The target is a DUF4430 domain-containing protein from Erysipelotrichaceae.

Target sequence, possibly a single domain of the protein: MNNEKEMDCRGRDFGRNSGLCAGLQRVKTETVAGAKTINVTVVNEIDGTELFSGAIKTDAETLGGMLEGAPELKAKMETSTYGRLLTALLDVEQGDMATGPWWLYESENNEACKTAGFCPAVDETPIQDQDQFTFKYTDSY

Starting nanobody, numbered sequentially rather than by an antibody scheme: EVQLVESGGGLVQTGDSLRLSCAASGSAFSKNLVAWFRQAPGKQRELVARVSSDGETFYADFAKVRFTISRDTAKQTVYLQMSSLRPEDTAVYYCAVIILHVPYWGQGTQVTVSS

The two are predicted to dock like this:
Amino acid sequence: MNNEKEMDCRGRDFGRNSGLCAGLQRVKTETVAGAKTINVTVVNEIDGTELFSGAIKTDAETLGGMLEGAPELKAKMETSTYGRLLTALLDVEQGDMATGPWWLYESENNEACKTAGFCPAVDETPIQDQDQFTFKYTDSY
Amino acid sequence: EVQLVESGGGLVQTGDSLRLSCAASGSAFSKNLVAWFRQAPGKQRELVARVSSDGETFYADFAKVRFTISRDTAKQTVYLQMSSLRPEDTAVYYCAVIILHVPYWGQGTQVTVSS
Repeated sequence: MNNEKEMDCRGRDFGRNSGLCAGLQRVKTETVAGAKTINVTVVNEIDGTELFSGAIKTDAETLGGMLEGAPELKAKMETSTYGRLLTALLDVEQGDMATGPWWLYESENNEACKTAGFCPAVDETPIQDQDQFTFKYTDSY
Repeated sequence: EVQLVESGGGLVQTGDSLRLSCAASGSAFSKNLVAWFRQAPGKQRELVARVSSDGETFYADFAKVRFTISRDTAKQTVYLQMSSLRPEDTAVYYCAVIILHVPYWGQGTQVTVSS
């Protein structure tokens, strides 16, 4: 049960549609409907299985927001000094920070990933309609 | 905790070669993606090359033929061997280690290629 509704205009609404401030809400377990479609593939490279492949509809501005609002992915994230770190998807927990396995992700078309040459942390990765992300559970970095 | 030190930059002439070095404290390079980026005046920082923990490399198109990234895990050092340098290669070159999607940047080393 999340208390995301503390402020409909959480953070700043600079550059946001100010008319949406009062309309944003976190309703209890409401299915996310949004203007963006994010194509998500989740693979376990340790055993070679595909755990998920599908489109996620979202209004989130970042990869972290999309993960938080997509219950079908069962994402877990932990707060760190660098923002939130992805620690589980689909009931598969990340291993030891030093030895893995790890949850990593990449995108061939996301602008932030392309510009940086790697995908940034989930809260530092803006997302746009039709972005594609592959999440990999892997022991090879 | 991760500290990166680039070295090897300088002023060279067109056609020269130059090897940049990036040294890290601890074991940061042995399990993490390491990359070289560059930033020319007035331009965005751009990837030059990256090497994964298992040794797989990737190069930007402009670097594919002329540049080679390599790592020496015993010395915790990553190199960028640059050959056939051109004035367009003039930039500050940055080393980065990426740990769980968080980049840790060095301070950069200037490379200037004169005609």

All structures, and all verdicts on whether a mutation helped, hurt or preserved binding, were computed rather than measured.

The first mutant carried Asn32→Tyr in CDR1, where the asparagine lay against the target's Tyr141. Predicted binding improved over the starting design, and this mutant became the baseline. The tyrosine kept the same partner, while framework Phe37 lost touch with target Ala116. An aromatic ring probably offered Tyr141 a broader surface than a small amide could.

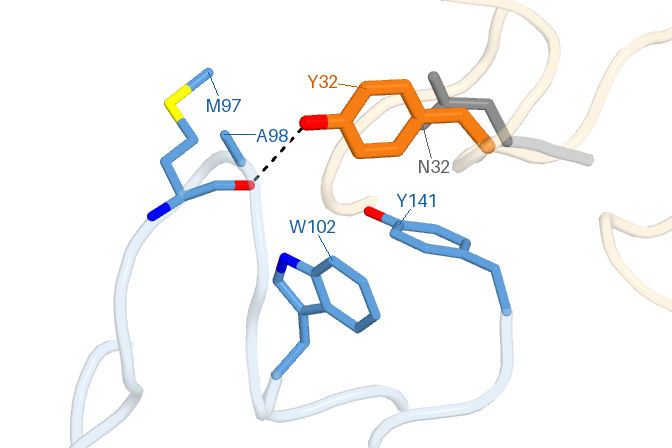
Asn32→Tyr near target Met97, Trp102 and Tyr141, with the old side chain in gray, the new in orange and target residues in blue. Only one of the repeated predictions is pictured each time, with dashes for its possible hydrogen bonds; some don't hold up in repeat predictions, and the text doesn't count them.

Next came His101→Met in CDR3. The histidine nestled against target Leu104, Tyr105, Cys119 and Pro120 and hydrogen-bonded to the backbones of Tyr105 and Cys119, while its own backbone paired with that of target Ala121. The result was a large predicted loss, and the mutant could not be placed on the target reliably. Methionine can supply hydrophobic packing, but presumably could not replace the hydrogen bonds of the imidazole ring.

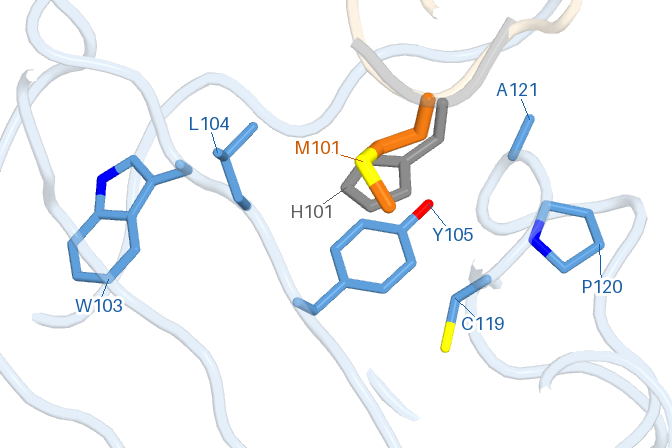
His101→Met among target Leu104, Tyr105, Cys119, Pro120 and Ala121.

Ser52→Ala changed a CDR2 residue that only grazed the target's Tyr141. Predicted binding was essentially unchanged, so the baseline kept its serine. Alanine brushed the same tyrosine just as lightly, which suggests that the serine hydroxyl had been contributing little.

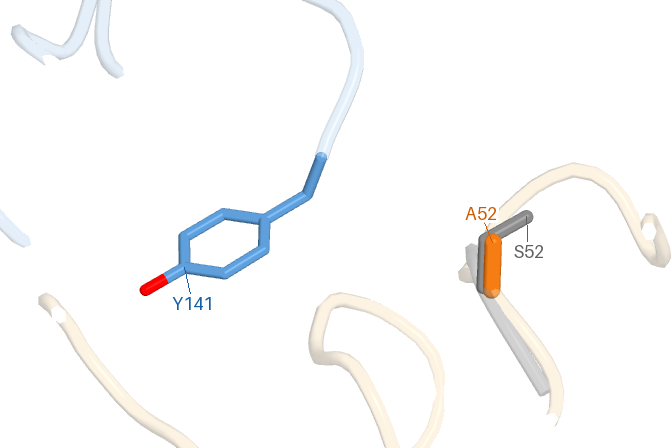
Ser52→Ala beside target Tyr141.

With His101→Ile we returned to the histidine that bonded to the target's backbone at Tyr105 and Cys119. The predicted effect was strongly negative, and no dependable binding arrangement emerged. Flexible methionine and branched isoleucine had now fared alike, so the likely problem was what both lack: a flat ring with nitrogens able to form hydrogen bonds.

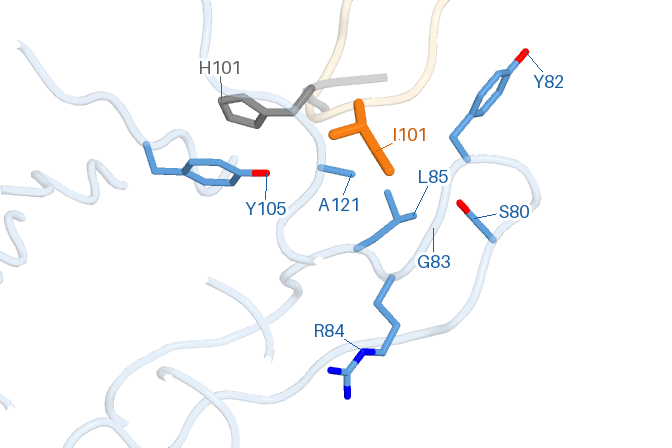
His101→Ile with target Tyr82, Leu85, Tyr105 and Ala121.

Ile98→Lys, also in CDR3, replaced a side chain that rested on target Phe118. Predicted binding was sharply reduced. The modelled complex was too uncertain for its contacts to be read, but a plausible reason is that lysine put a charge against a nonpolar ring, where shedding water is costly.

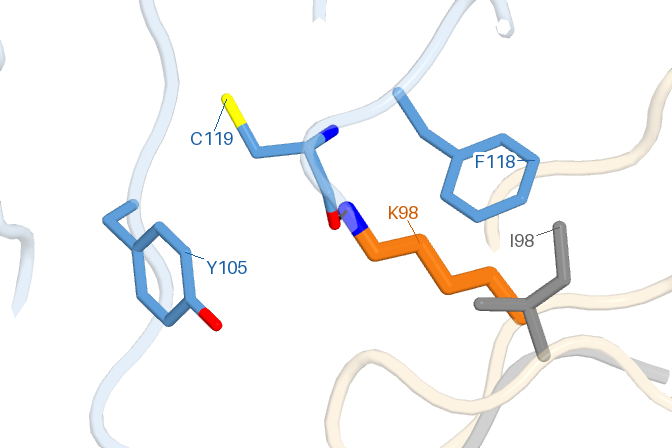
Ile98→Lys near target Tyr105, Phe118 and Cys119.

Back in CDR1, Tyr32→Leu exchanged the ring that leaned on target Tyr141 for an aliphatic side chain. This gave a predicted loss, and Tyr32 stayed. Leucine found no lasting contact with the target. Since even asparagine had touched Tyr141, hydrophobicity alone seemed insufficient here; a flat group with some polar character, especially a large one, may suit the site better.

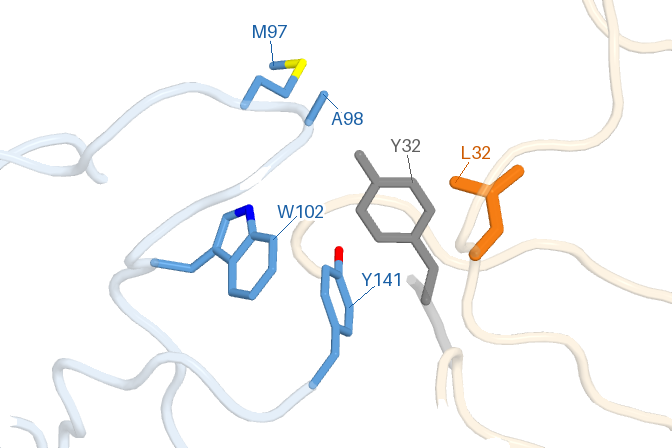
Tyr32→Leu with target Met97, Ala98, Trp102 and Tyr141.

The following mutant combined two CDR3 mutations, Leu100→Ala and Val102→Ile. Leu100 touched target Gln94, Met97 and Trp102 and used its backbone to hydrogen-bond to target Tyr141, while Val102 sat against target Tyr82. Together they produced a predicted gain, and both joined Tyr32 in the baseline.

Ala100 kept the backbone bond but gave up the leucine's packing, and Ile102 reached target Gly83 and Leu85 as well as Tyr82. Elsewhere, the binder's Leu33, Leu47 and Phe58 picked up target Phe118, Ala116 and Gly117, respectively. In exchange, binder Ser53 lost its bond to the backbone of target Tyr141, and binder His101 and Pro103 came away from target Pro120 and Phe118. The nanobody may have settled into a better overall fit, but this mutant alone could not show which mutation deserved the credit.

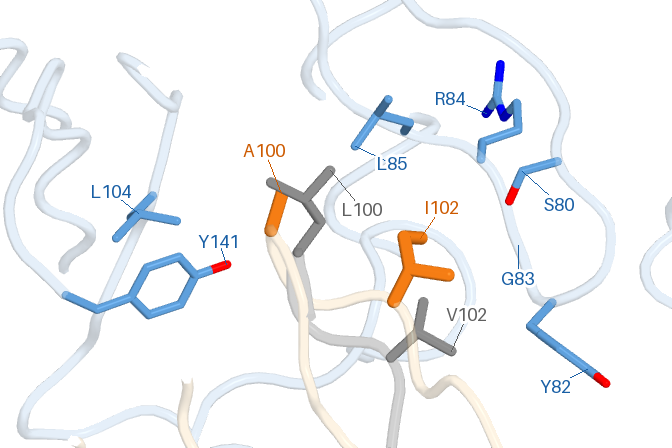
Leu100→Ala and Val102→Ile with target Tyr82, Gly83, Leu85 and Tyr141.

Ala100→Pro then altered the new alanine, whose backbone was bonded to target Tyr141. A large predicted loss followed, with no trustworthy placement of the nanobody. Proline has no amide hydrogen and restricts the backbone's angles, so it may have broken that bond, distorted CDR3, or both.

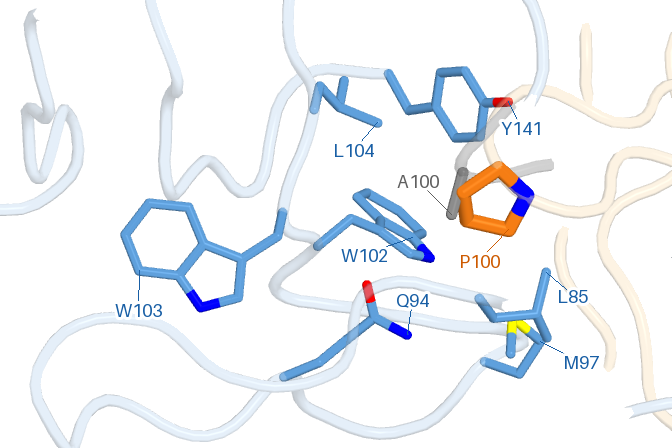
Ala100→Pro among target Gln94, Met97, Trp102 and Tyr141.

In CDR2, Arg50→Asp replaced an arginine that hydrogen-bonded to the backbone of target Gly117. Predicted binding fell steeply, and the geometry of the complex was left in doubt. Aspartate is much shorter and cannot donate a hydrogen bond to a backbone carbonyl, which probably mattered, although the reversed charge could also have contributed.

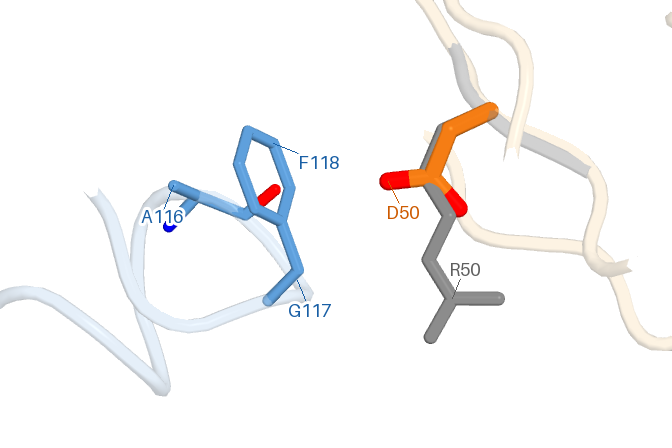
Arg50→Asp, with the mutant laid onto the earlier design's pose, near target Ala116, Gly117 and Phe118.

Ser52→Thr revisited a serine that by now had no consistent contact with the target. The predicted effect was positive, and Thr52 was carried into the baseline. Threonine made no regular contact either, so the contacts do not explain the gain. Given that alanine had been neutral, threonine's branched shape might have steadied CDR2, but that is conjecture.

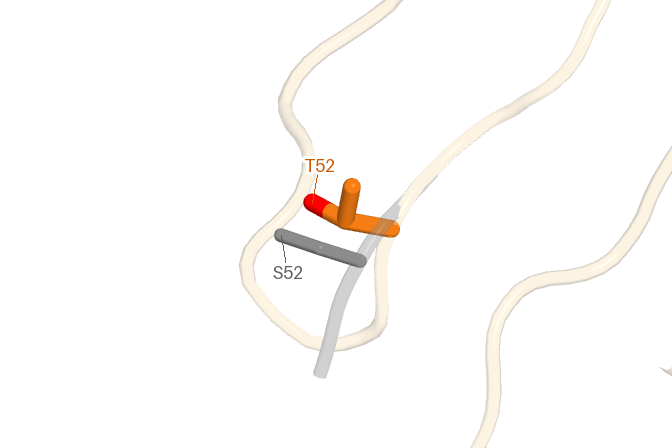
Ser52→Thr, with no target residue close enough to be drawn.

Further along CDR2, Phe58→Gly changed a residue whose ring lay across target Thr115, Ala116 and Gly117. Predicted binding was greatly reduced. Glycine held on to none of those partners; binder Leu33 and Leu47 also lost target Phe118 and Ala116, and Arg50 lost its bond to target Gly117. New contacts from binder Phe37 to target Ala116 and from Pro103 to target Phe118 did not compensate. The ring seems to have helped seat this whole side of the nanobody.

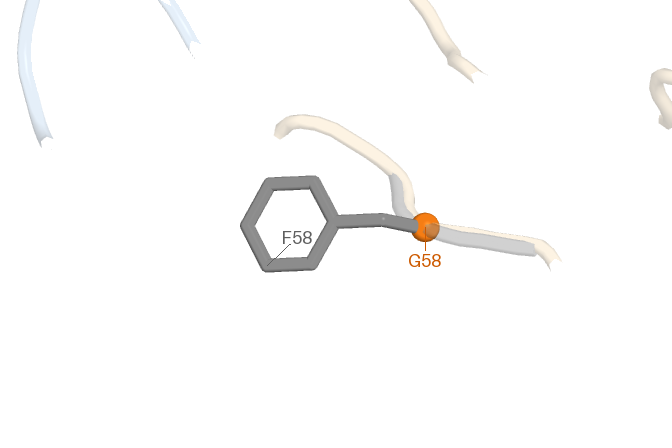
Phe58→Gly, with the old binder laid onto the new pose and no target residue near enough to show.

Glu56→Lys reversed the charge of a CDR2 residue with no stable partner on the target. The outcome was a predicted loss, so the glutamate remained. Lysine found no partner either, and a hydrogen bond that the baseline made from binder Lys31 to the backbone of target Ala98 disappeared. The local contacts offer no explanation, though longer-range electrostatics could be involved.

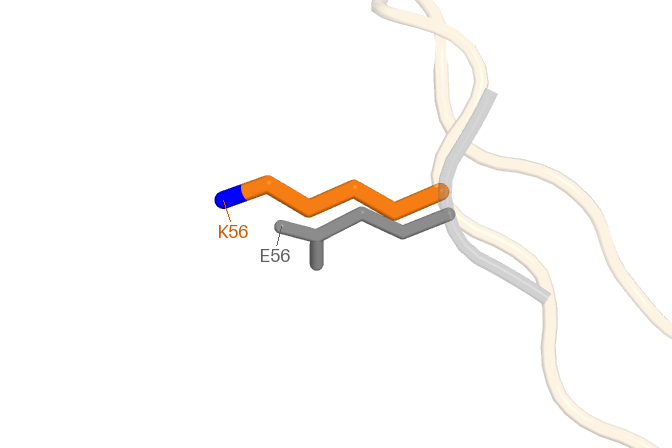
Glu56→Lys, with no target residue within drawing distance.

Ala100→Ile enlarged the CDR3 alanine, which at this stage touched target Met97 as well as bonding through its backbone to target Tyr141. The predicted effect was heavily negative. Isoleucine kept both interactions and added target Trp102, and binder Phe37 and Pro103 gained target Ala116 and Phe118. However, Lys31 lost its bond to target Ala98, and Phe58 slipped off target Ala116 and Gly117. Extra bulk here apparently shifted the nanobody at the expense of contacts in other loops.

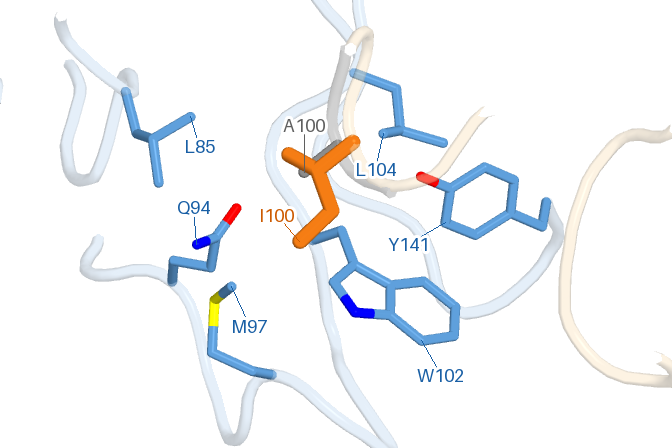
Ala100→Ile among target Leu85, Met97, Trp102 and Tyr141.

Pro103→Thr replaced a CDR3 proline that pressed against target Tyr82. Predicted binding was reduced. Threonine only skimmed Tyr82, and although binder Ala100 gained target Trp102, CDR1 loosened: Lys31 and Tyr32 lost their bonds to the backbones of target Ala98 and Met97, and Tyr32 left target Tyr141. Proline's rigidity may have held CDR3 in a shape that also let CDR1 reach the target.

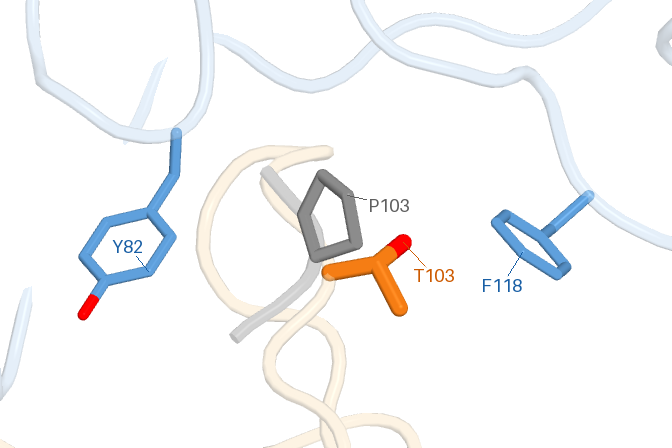
Pro103→Thr beside target Tyr82 and Phe118.

Ala100→Leu put the original residue back in place of the alanine that met target Met97 and Tyr141. It brought a large predicted loss. Leucine preserved those contacts and reached target Trp102, while binder Asp54 bonded to target Ser140 and His101 regained target Pro120. Yet Tyr32 and Ile99 both lost their hold on target Met97, and Phe58 lost target Ala116. As with isoleucine, more local packing seemed to compromise the wider fit. This reversal isolated position 100 and showed that alanine was favored over leucine in this baseline, while the separate contribution of Ile102 remained untested.

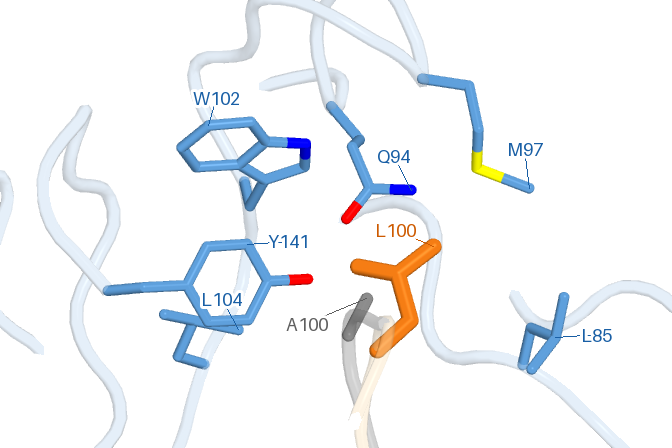
Ala100→Leu among target Gln94, Met97, Trp102 and Tyr141.

The best design overall therefore carried Asn32→Tyr, Ser52→Thr, Leu100→Ala and Val102→Ile. It showed a large predicted gain over the starting nanobody, and its interface was modelled with confidence.

Final sequence: EVQLVESGGGLVQTGDSLRLSCAASGSAFSKYLVAWFRQAPGKQRELVARVTSDGETFYADFAKVRFTISRDTAKQTVYLQMSSLRPEDTAVYYCAVIIAHIPYWGQGTQVTVSS

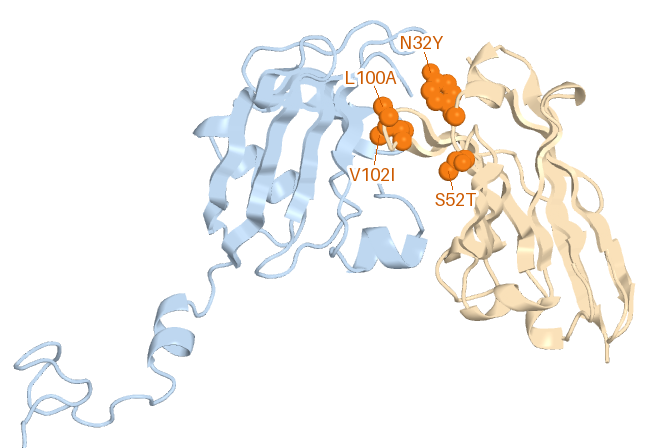
The whole final complex, with the target in pale blue, the binder in pale orange and the side chains that differ from the start as orange spheres.

So what does this target want from a binder? The predictions favor a CDR3 built around His101, whose ring both packs and hydrogen-bonds to the target's backbone at Tyr105 and Cys119. Around it, they favor hydrophobic Ile98 on target Phe118, a small alanine at 100 with its backbone bonded to target Tyr141, and Pro103 against target Tyr82, a ring also met by the binder's Ile102, Tyr104 and Trp105. In CDR1 they favor aromatic Tyr32 on target Tyr141, with Lys31 and Tyr32 bonding to the backbone of target Ala98 and Met97. In CDR2 they favor a long hydrogen-bond donor, Arg50, and a broad ring, Phe58, along the target's Thr115 to Gly117 stretch, together with Thr52 and Glu56 for reasons the contacts leave open.

The predictions argue against purely hydrophobic replacements for His101, lysine at 98 or 56, aspartate at 50, leucine at 32, and removal of the rings at 58 and 103. At position 100 they disfavor both proline and bulky aliphatic side chains: leucine and isoleucine each touched more of the target than alanine did, yet predicted binding was far weaker.